This handout follows a nanobody, a small single-domain antibody, as changes are tried against a nuclear transport factor 2 family protein from Alphaproteobacteria. Every structure and every outcome here was computed; none was measured in a laboratory.

The target's sequence is MSNAIDIVSEFVSAMNADTKGITEAYRRWFTPSTIWDNVGFAKTEGLDQALALIDQLGAGMGMASMKFELLAIAAVGDKVLTERIDYMYDASGNTIASIPLMGIFELDADGKIKRWSDYFDTAGFQAGMAGAAS

The starting nanobody's sequence is QVQLVESGGGVVQAGGSLRLSCAASGSGVLIISMAWYRQAPGNVRRLVAAIKLFETDANYEDSVRGRFTISRDNAENTVSLQMNSLKPEDTAIYYCNVQYLTARGFRRGESWGQGTQVTVSS

Co-folded model of the target and the binder:
Amino acid sequence: MSNAIDIVSEFVSAMNADTKGITEAYRRWFTPSTIWDNVGFAKTEGLDQALALIDQLGAGMGMASMKFELLAIAAVGDKVLTERIDYMYDASGNTIASIPLMGIFELDADGKIKRWSDYFDTAGFQAGMAGAAS
Amino acid sequence: QVQLVESGGGVVQAGGSLRLSCAASGSGVLIISMAWYRQAPGNVRRLVAAIKLFETDANYEDSVRGRFTISRDNAENTVSLQMNSLKPEDTAIYYCNVQYLTARGFRRGESWGQGTQVTVSS
Repeated sequence: MSNAIDIVSEFVSAMNADTKGITEAYRRWFTPSTIWDNVGFAKTEGLDQALALIDQLGAGMGMASMKFELLAIAAVGDKVLTERIDYMYDASGNTIASIPLMGIFELDADGKIKRWSDYFDTAGFQAGMAGAAS
Repeated sequence: QVQLVESGGGVVQAGGSLRLSCAASGSGVLIISMAWYRQAPGNVRRLVAAIKLFETDANYEDSVRGRFTISRDNAENTVSLQMNSLKPEDTAIYYCNVQYLTARGFRRGESWGQGTQVTVSS
């Protein structure tokens, strides 16, 4: 239980990186069967698809780095629940997106990520964010 | 702000084949779903086939299953519809559809092509 929180906290901290560091974090904690589910938008199975999604974020959105701000964390058995704000930045350090979300991680016996599901709102609330993003 | 370029429509004899193509372009987006819809005269626009980013299982309308194949190039954001064993009831305007996520505001968007006519003569 506390070991699971420590593992996920370390992974979340490792995501405070450019795309090279994100790749290294995925290599360390993903398996060939890891499910990474960005609920309602993109779901990947295994390391290769996860890295391909990172590449698409780079090519399509200009993402060069991320920061995960961990607000709360708790465990129930082998599941770790996180409240986060995930930031995406371009190569100049400008904020592309700031995404409040709830995430759940399920670990295997080796401390690798078996399933990672993030729940966030992509529906049309933009008025305040559009002003900030300009 | 996704631009769609459709091609491949036309007139063909029953039993023939056509290949539709659609290329999506735009900056500041991640394209998550690409699909083909069709609209026959006097009918509503209906889904023909859809495919999501990284999914291997396409979703098909029952009447085209086994005859039509949707394929997607994720790197090029191009979707194709191979239409074999065409029947007169396949006659319709075919529309490319994409769903995407914007970098600005991280919100869903949707774009439609202008449509291409497919006519299957008996």

Numbering runs sequentially along each chain, so it may differ from standard antibody schemes.

The starting design meets the target mainly through its three binding loops, CDR1, CDR2 and CDR3. In the model, much of the contact gathers around the target's Phe41. The binder's Leu30 and Ile32 from CDR1 lie against it, as do Leu101 and Phe106 from CDR3. Phe106 also reaches Met61, Met88, Ala97, Ile99, Phe120 and Thr122 of the target. In CDR2, Phe54 rests on the target's Thr44, Ala52 and Leu53. Nearby, Arg107 and Arg108 add hydrogen bonds, and the backbones of Gly28 and Val29 both bond to the backbone of the target's Gly60.

## Trial 1: I32V/L53I

What happens when two greasy residues are exchanged for close relatives? In CDR1, Ile32 rests on the target's Phe41; in CDR2, the binder's Leu53 only grazes the target's own Leu53.

The pair is inferior by the score, so the starting design remains the running best. Val32 now makes only slight contact with Phe41, while Ile53 settles on the target's Ala42 and the binder's Phe54 gains Gln49. A likely reason is that valine, being smaller than isoleucine, fills less space beside Phe41.

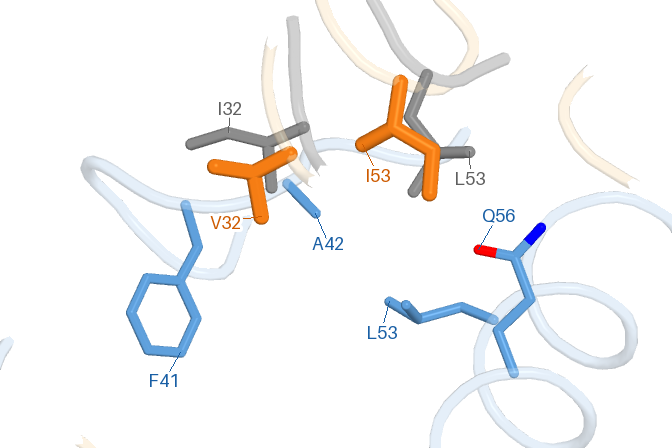
Close-up of I32V/L53I near the target's Phe41, Ala42, Leu53 and Gln56, with old side chains gray, new ones orange and target residues blue. In every panel, a dashed line is a polar contact in that particular model; only those that persist from model to model count as bonds in the text.

## Trial 2: L30Q/F106L/R107I

Can the binder trade a greasy, an aromatic and a charged residue all at once? Leu30 covers the target's Phe41, Gln56 and Met61. Phe106 has the broad set of contacts described above, and Arg107 lies on Gly124 and Gln126, with a hydrogen bond to Gln126.

This trio is predicted to weaken binding by a large margin, and the running best is unchanged. The model finds no placement it can trust, so no new contacts can be read. Polar glutamine probably suits the greasy surface near Phe41 poorly, but the three changes cannot be separated.

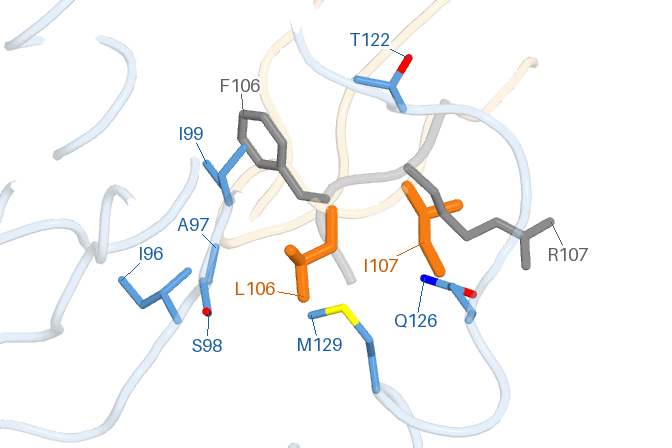
Close-up of F106L/R107I, laid onto the earlier design's pose, near the target's Ile96, Ala97, Ser98, Ile99, Thr122, Gln126 and Met129.

## Trial 3: I32F/T102V

Would an aromatic ring serve better at position 32? Here Ile32, still resting on Phe41, becomes phenylalanine, while Thr102 in CDR3, which lightly touches the target's Met61 and Gln126, becomes valine.

The double change is superior by the score and becomes the running best, carrying Phe32 and Val102 forward. Phe32 keeps its place against Phe41, Val102 retains a light touch on Met61, and Phe54 gains Gln49. Two aromatic rings in contact may explain the gain, though Val102 could share in it.

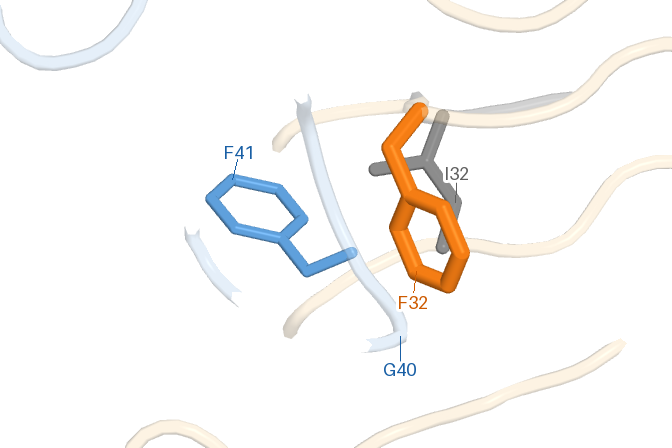
Close-up of I32F near the target's Gly40 and Phe41.

## Trial 4: A103I/G109A

Is there room for more bulk in CDR3? Ala103 sits against the target's Met61, and Gly109 has no steady contact with the target.

By the score, this pair is far inferior, and neither change is kept. The modelled complex no longer has a dependable arrangement, so the contacts cannot say which change matters. One possibility is that the added bulk fits poorly in this version of the loop.

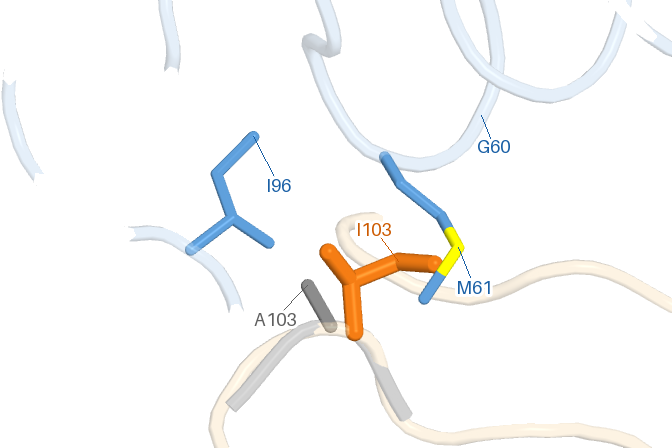
Close-up of A103I, laid onto the earlier design's pose, near the target's Gly60, Met61 and Ile96.

## Trial 5: L30H/A103I

What if isoleucine at 103 is paired with a change in CDR1 instead? Leu30 now covers the target's Phe41, Gln56, Leu57 and Met61, and Ala103 again sits on Met61.

The combination is predicted to weaken binding greatly, leaving the running best in place. Once more the model offers no reliable pose. Histidine is more polar than leucine, which probably suits these mostly greasy neighbors less well, but Ile103 may contribute too.

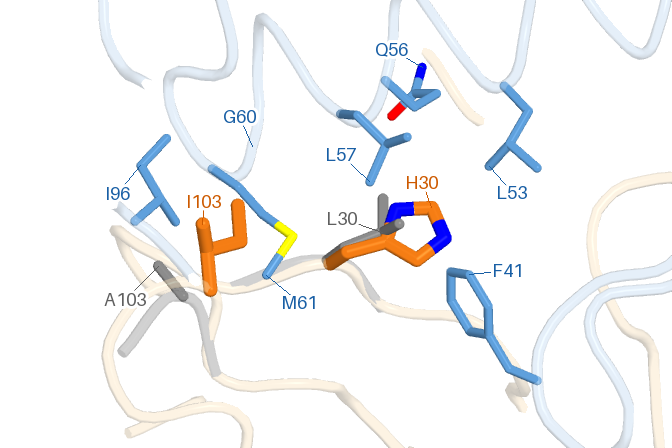
Close-up of L30H/A103I, laid onto the earlier design's pose, near the target's Phe41, Leu53, Gln56, Leu57, Gly60, Met61 and Ile96.

## Trial 6: F32L/R104V

Does position 32 need a ring, or would any greasy side chain do? Phe32 lies on the target's Phe41; Arg104, in CDR3, has only a faint contact with Ile96. They become leucine and valine.

The result is far inferior by the score, and Phe32 and Arg104 stay. No trustworthy placement emerges. Losing the aromatic ring beside Phe41 is a plausible cause, but the loss of arginine's charge cannot be ruled out.

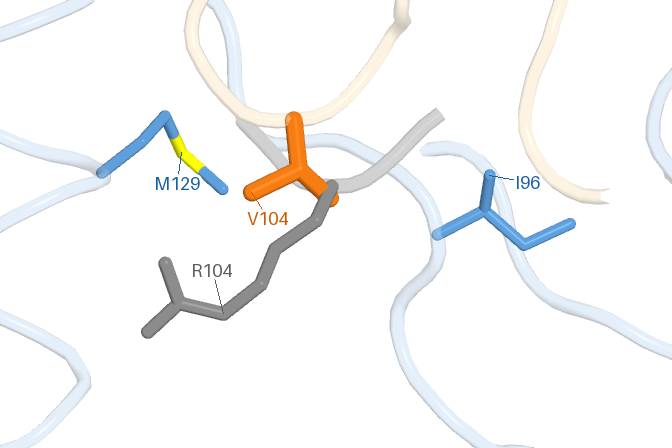
Close-up of R104V near the target's Ile96 and Met129.

## Trial 7: V29I/F32Y

Can tyrosine, which keeps the ring but adds a hydroxyl group, replace Phe32 on the target's Phe41? Alongside it, Val29 becomes isoleucine; its contribution is a bond between its backbone and that of Gly60.

Binding is predicted to weaken, so the running best holds. Ile29 keeps the backbone bond and Tyr32 still lies on Phe41. The binder's Arg108 gains contact with Phe41 while Leu30 loses it. Tyrosine's added polarity may be unwelcome in this greasy spot, although the contact changes are too mixed to settle the matter.

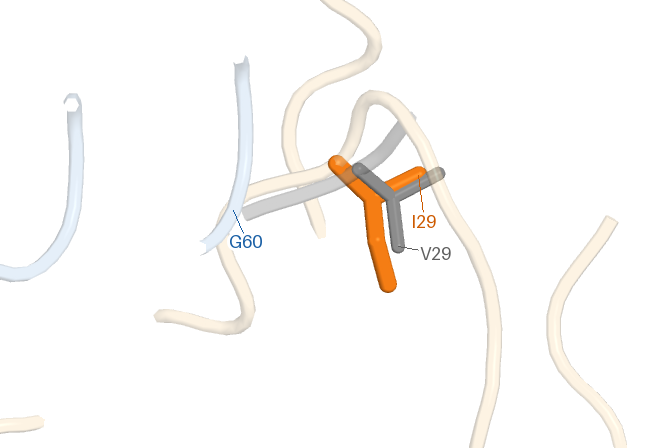
Close-up of V29I near the target's Gly60.

## Trial 8: R107T/R108H

How much do the two neighboring arginines of CDR3 matter? Arg107 now lies on the target's Phe125. The side chain of Arg108 bonds to the backbone of Gly40, and the residue also lies on Thr122 and hydrogen-bonds with it, including backbone to backbone.

Replacing both is inferior by the score, and the arginines remain. The binder shifts on the target. Thr107 has no steady contact, while His108 lies on Gly124 and Phe125 and bonds to Gly124's backbone. Leu101 gains Met61 and Phe125 but loses Thr122, and Phe106 loses Phe120. Threonine is much shorter than arginine, which may be why contact at 107 disappears.

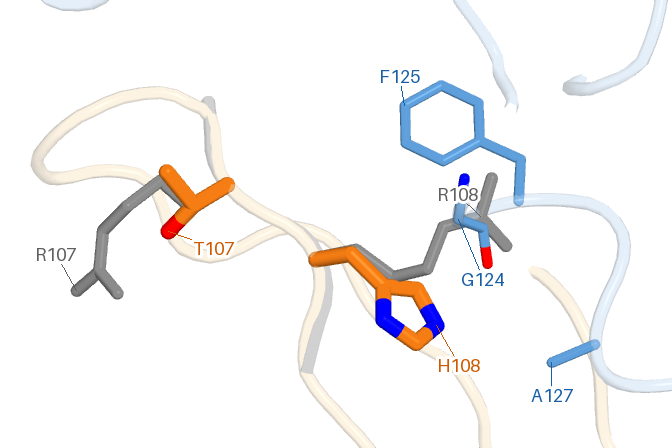
Close-up of R107T/R108H, with the old binder laid onto the new pose, near the target's Gly124, Phe125 and Ala127.

## Trial 9: L30F/F32Y

Would more aromatic surface in CDR1 help? Leu30 covers the target's Phe41, Gln56, Leu57 and Met61, and Phe32 lies on Phe41.

Despite the larger ring at 30, the pair is predicted to weaken binding, and it is not carried forward. Phe30 keeps all of Leu30's contacts and adds the target's Leu53, while Tyr32 stays on Phe41. Elsewhere, Arg108 loses its backbone bond with Thr122. That loss may count against the design, but the contacts do not fully explain the result.

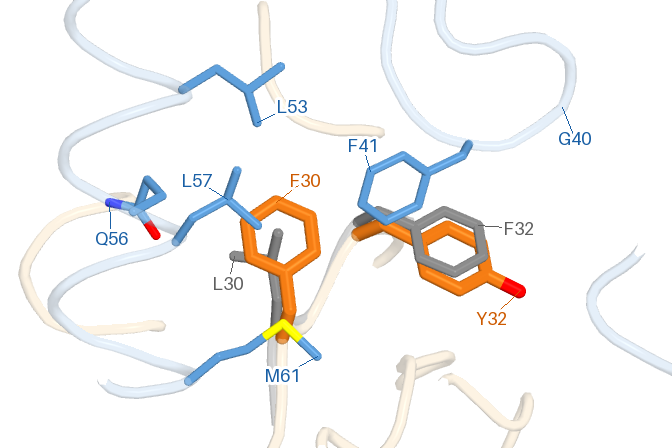
Close-up of L30F/F32Y near the target's Gly40, Phe41, Leu53, Gln56, Leu57 and Met61.

## Trial 10: L30Y/A103R

What do a polar-tipped ring at 30 and a positive charge at 103 do? The residues they replace are Leu30, with the same four contacts as before, and Ala103, which sits on the target's Met61.

By a wide margin, the variant is inferior by the score, and the running best stands. The model cannot place it with confidence. Arginine's charge is probably a poor match for greasy Met61, though Tyr30 may also be at fault.

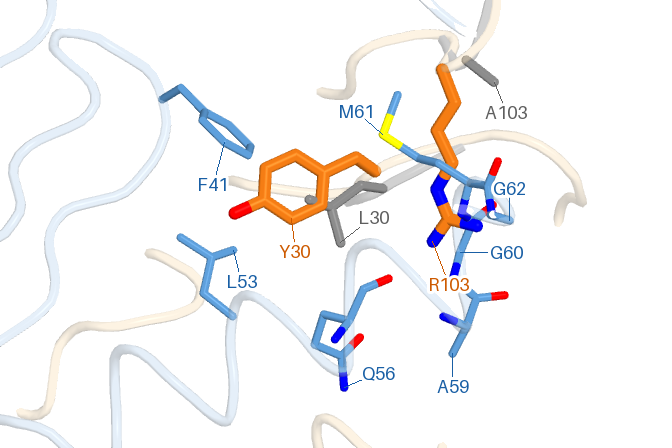
Close-up of L30Y/A103R, laid onto the earlier design's pose, near the target's Phe41, Leu53, Gln56, Ala59, Gly60, Met61 and Gly62.

## Trial 11: Q99R/A103I/R108M

Can CDR3 be remodelled at three positions together? Gln99 has no steady target contact, Ala103 sits on Met61, and Arg108 holds its bonds to Gly40 and Thr122. They become arginine, isoleucine and methionine.

The trio is predicted to strengthen binding and becomes the running best, with all three changes carried forward. The pose shifts. Ile103 now reaches the target's Leu57, Met61, Met88 and Ile96, and Met108 lies on Phe41, Thr122 and Phe125. Gly105 gains a backbone-to-backbone bond with Ile96. In exchange, Val29 loses its bond to Gly60, Leu101 loses Thr122 and Phe106 loses Met61. The wider greasy contact probably outweighs these losses. Arg99 still has no steady contact, so its share is unclear.

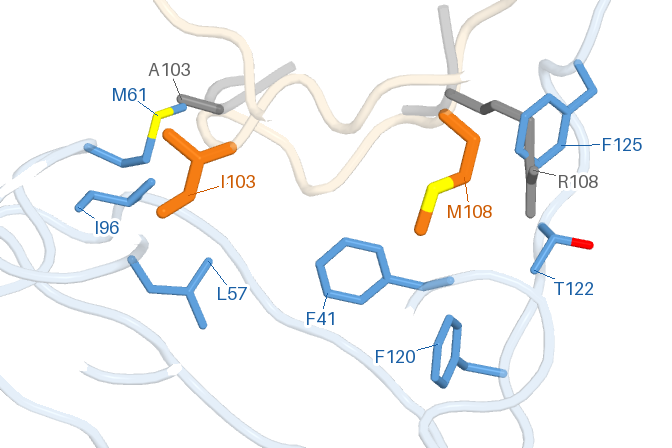
Close-up of A103I/R108M near the target's Phe41, Leu57, Met61, Ile96, Phe120, Thr122 and Phe125.

## Trial 12: L30F/F32Y/M108V

Do the two CDR1 rings fare differently against the new loop, with valine at 108? Leu30 now touches the target's Phe41 and Gln56, Phe32 lies on Phe41, and Met108 covers Phe41, Thr122 and Phe125.

This version is far inferior by the score, so none of it is kept. No dependable pose results. Valine is shorter than methionine and may cover less of the surface, but the trial does not isolate it.

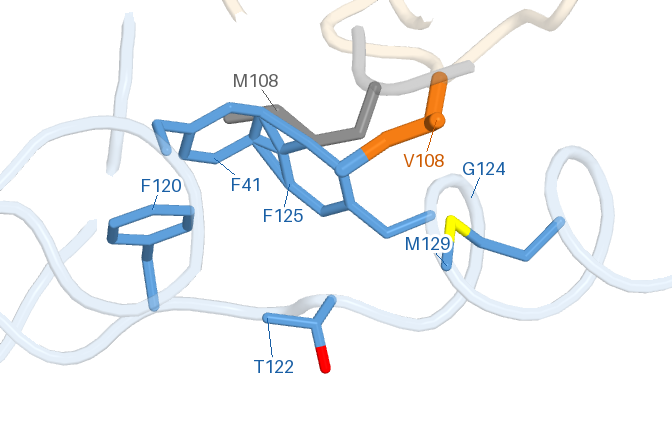
Close-up of M108V near the target's Phe41, Phe120, Thr122, Gly124, Phe125 and Met129.

## Trial 13: F32H/L53F/L101R

Will the surface around the target's Phe41 accept polar or charged partners? Phe32 and Leu101 both rest on it, while the binder's Leu53 lies on Gln56. The replacements are histidine, arginine and phenylalanine, respectively.

Binding is predicted to weaken sharply, and the running best is untouched. The model again settles on no firm arrangement. Putting polar histidine and charged arginine beside a greasy ring is the likeliest problem, with the part played by Phe53 unknown.

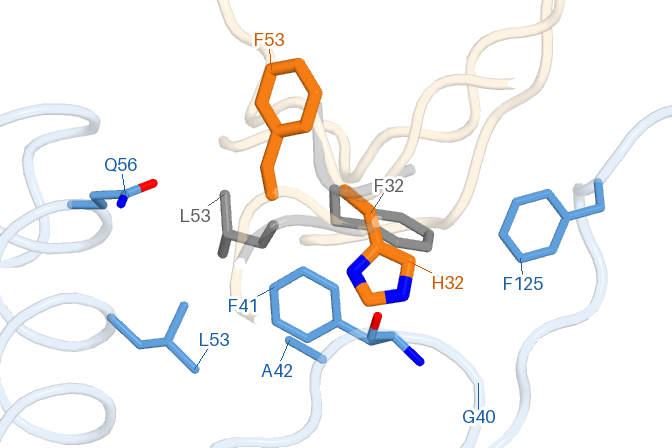
Close-up of F32H/L53F, laid onto the earlier design's pose, near the target's Gly40, Phe41, Ala42, Leu53, Gln56 and Phe125.

## Trial 14: R99G/I103G/M108V

How much rests on the side chains in CDR3? Arg99 has no steady contact; Ile103 covers the target's Leu57, Met61, Met88 and Ile96; Met108 covers Phe41, Thr122 and Phe125.

Trimming all three is far inferior by the score, and the fuller side chains stay. The binder shifts. Gly103 only brushes Met61 and Ile96, and Val108 moves to Gly124 and Phe125. Leu30 gains Leu57, and Leu101 gains Met61 and Phe125, but Phe106 loses Phe120. Glycine has no side chain to replace isoleucine's broad contact, which probably accounts for part of the drop.

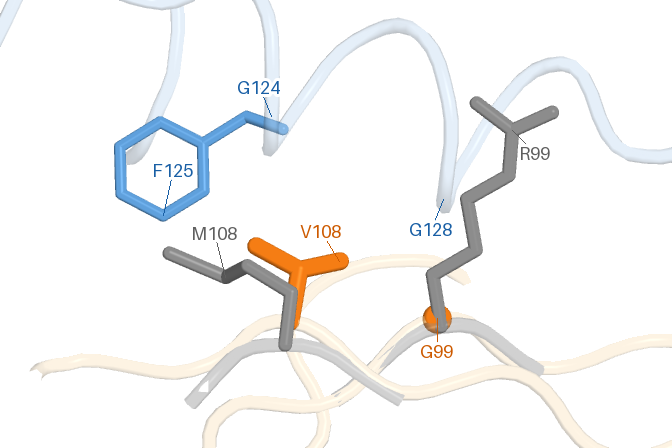
Close-up of R99G/M108V, with the old binder laid onto the new pose, near the target's Gly124, Phe125 and Gly128.

## Trial 15: G105I/M108Y/E110Q

Could bulkier residues at 105 and 108 extend the contact? Gly105 shares a backbone bond with the target's Ile96, Met108 covers Phe41, Thr122 and Phe125, and Glu110, which becomes glutamine, lightly touches Phe125, Gln126 and Ala127.

The change is predicted to weaken binding by a large margin and is set aside. In a shifted pose, Ile105 and Gln110 have no steady contact, and Tyr108 lies on Phe125, Gly128, Met129 and Ala132. Leu30 gains the target's Leu53 and Leu57, but Phe32 leaves Phe41 for Met129, and Phe54 loses Gln49 and Ala52. The bulk of Ile105 and Tyr108 may be what disturbs the fit.

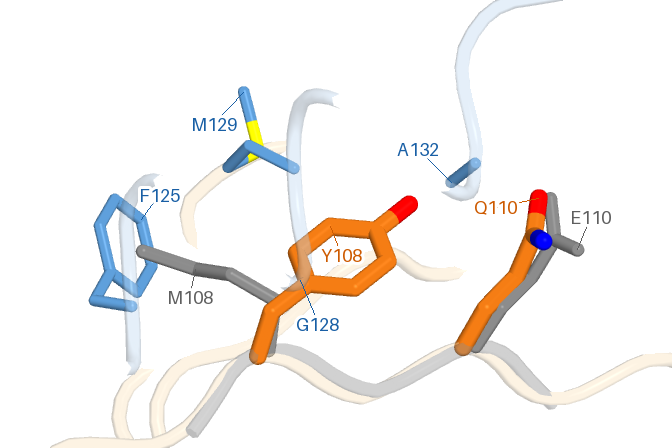
Close-up of M108Y/E110Q, with the old binder laid onto the new pose, near the target's Phe125, Gly128, Met129 and Ala132.

## The overall best

The best design is the one reached in trial 11, which carries I32F/Q99R/T102V/A103I/R108M relative to the start. It is far superior to the starting design by the score, though its modelled interface earns only moderate confidence.

The overall best sequence is QVQLVESGGGVVQAGGSLRLSCAASGSGVLIFSMAWYRQAPGNVRRLVAAIKLFETDANYEDSVRGRFTISRDNAENTVSLQMNSLKPEDTAIYYCNVRYLVIRGFRMGESWGQGTQVTVSS

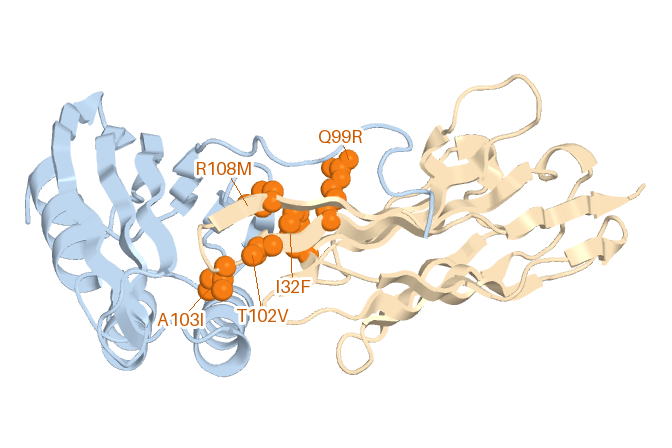
The whole final complex, with the target pale blue, the binder pale orange and the side chains that differ from the start shown as orange spheres.

## What this target wants from a binder

The predictions favor a greasy contact centered on the target's Phe41. At position 32, phenylalanine is favored: designs with valine, leucine, tyrosine or histidine there all fare worse, though always alongside other changes. Leucine is favored at 30 and 101, and polar or charged replacements are best avoided. A larger ring at 30 does not help in the combinations tried.

In CDR3, isoleucine at 103 and methionine at 108 give broad contact in the best design. Isoleucine at 103 depends on its company, however, since it also appears in two much weaker variants. Arginine or glycine at 103, and histidine, valine or tyrosine at 108, all appear in designs that lose ground. Phe106 is worth keeping for its wide reach, and Gly105 for its backbone bond to Ile96.

In CDR2, Leu53 and Phe54 complete the greasy surface. Isoleucine and phenylalanine at 53 appear only in weaker combinations, and Phe54 is never varied, so its value is inferred from its contacts alone.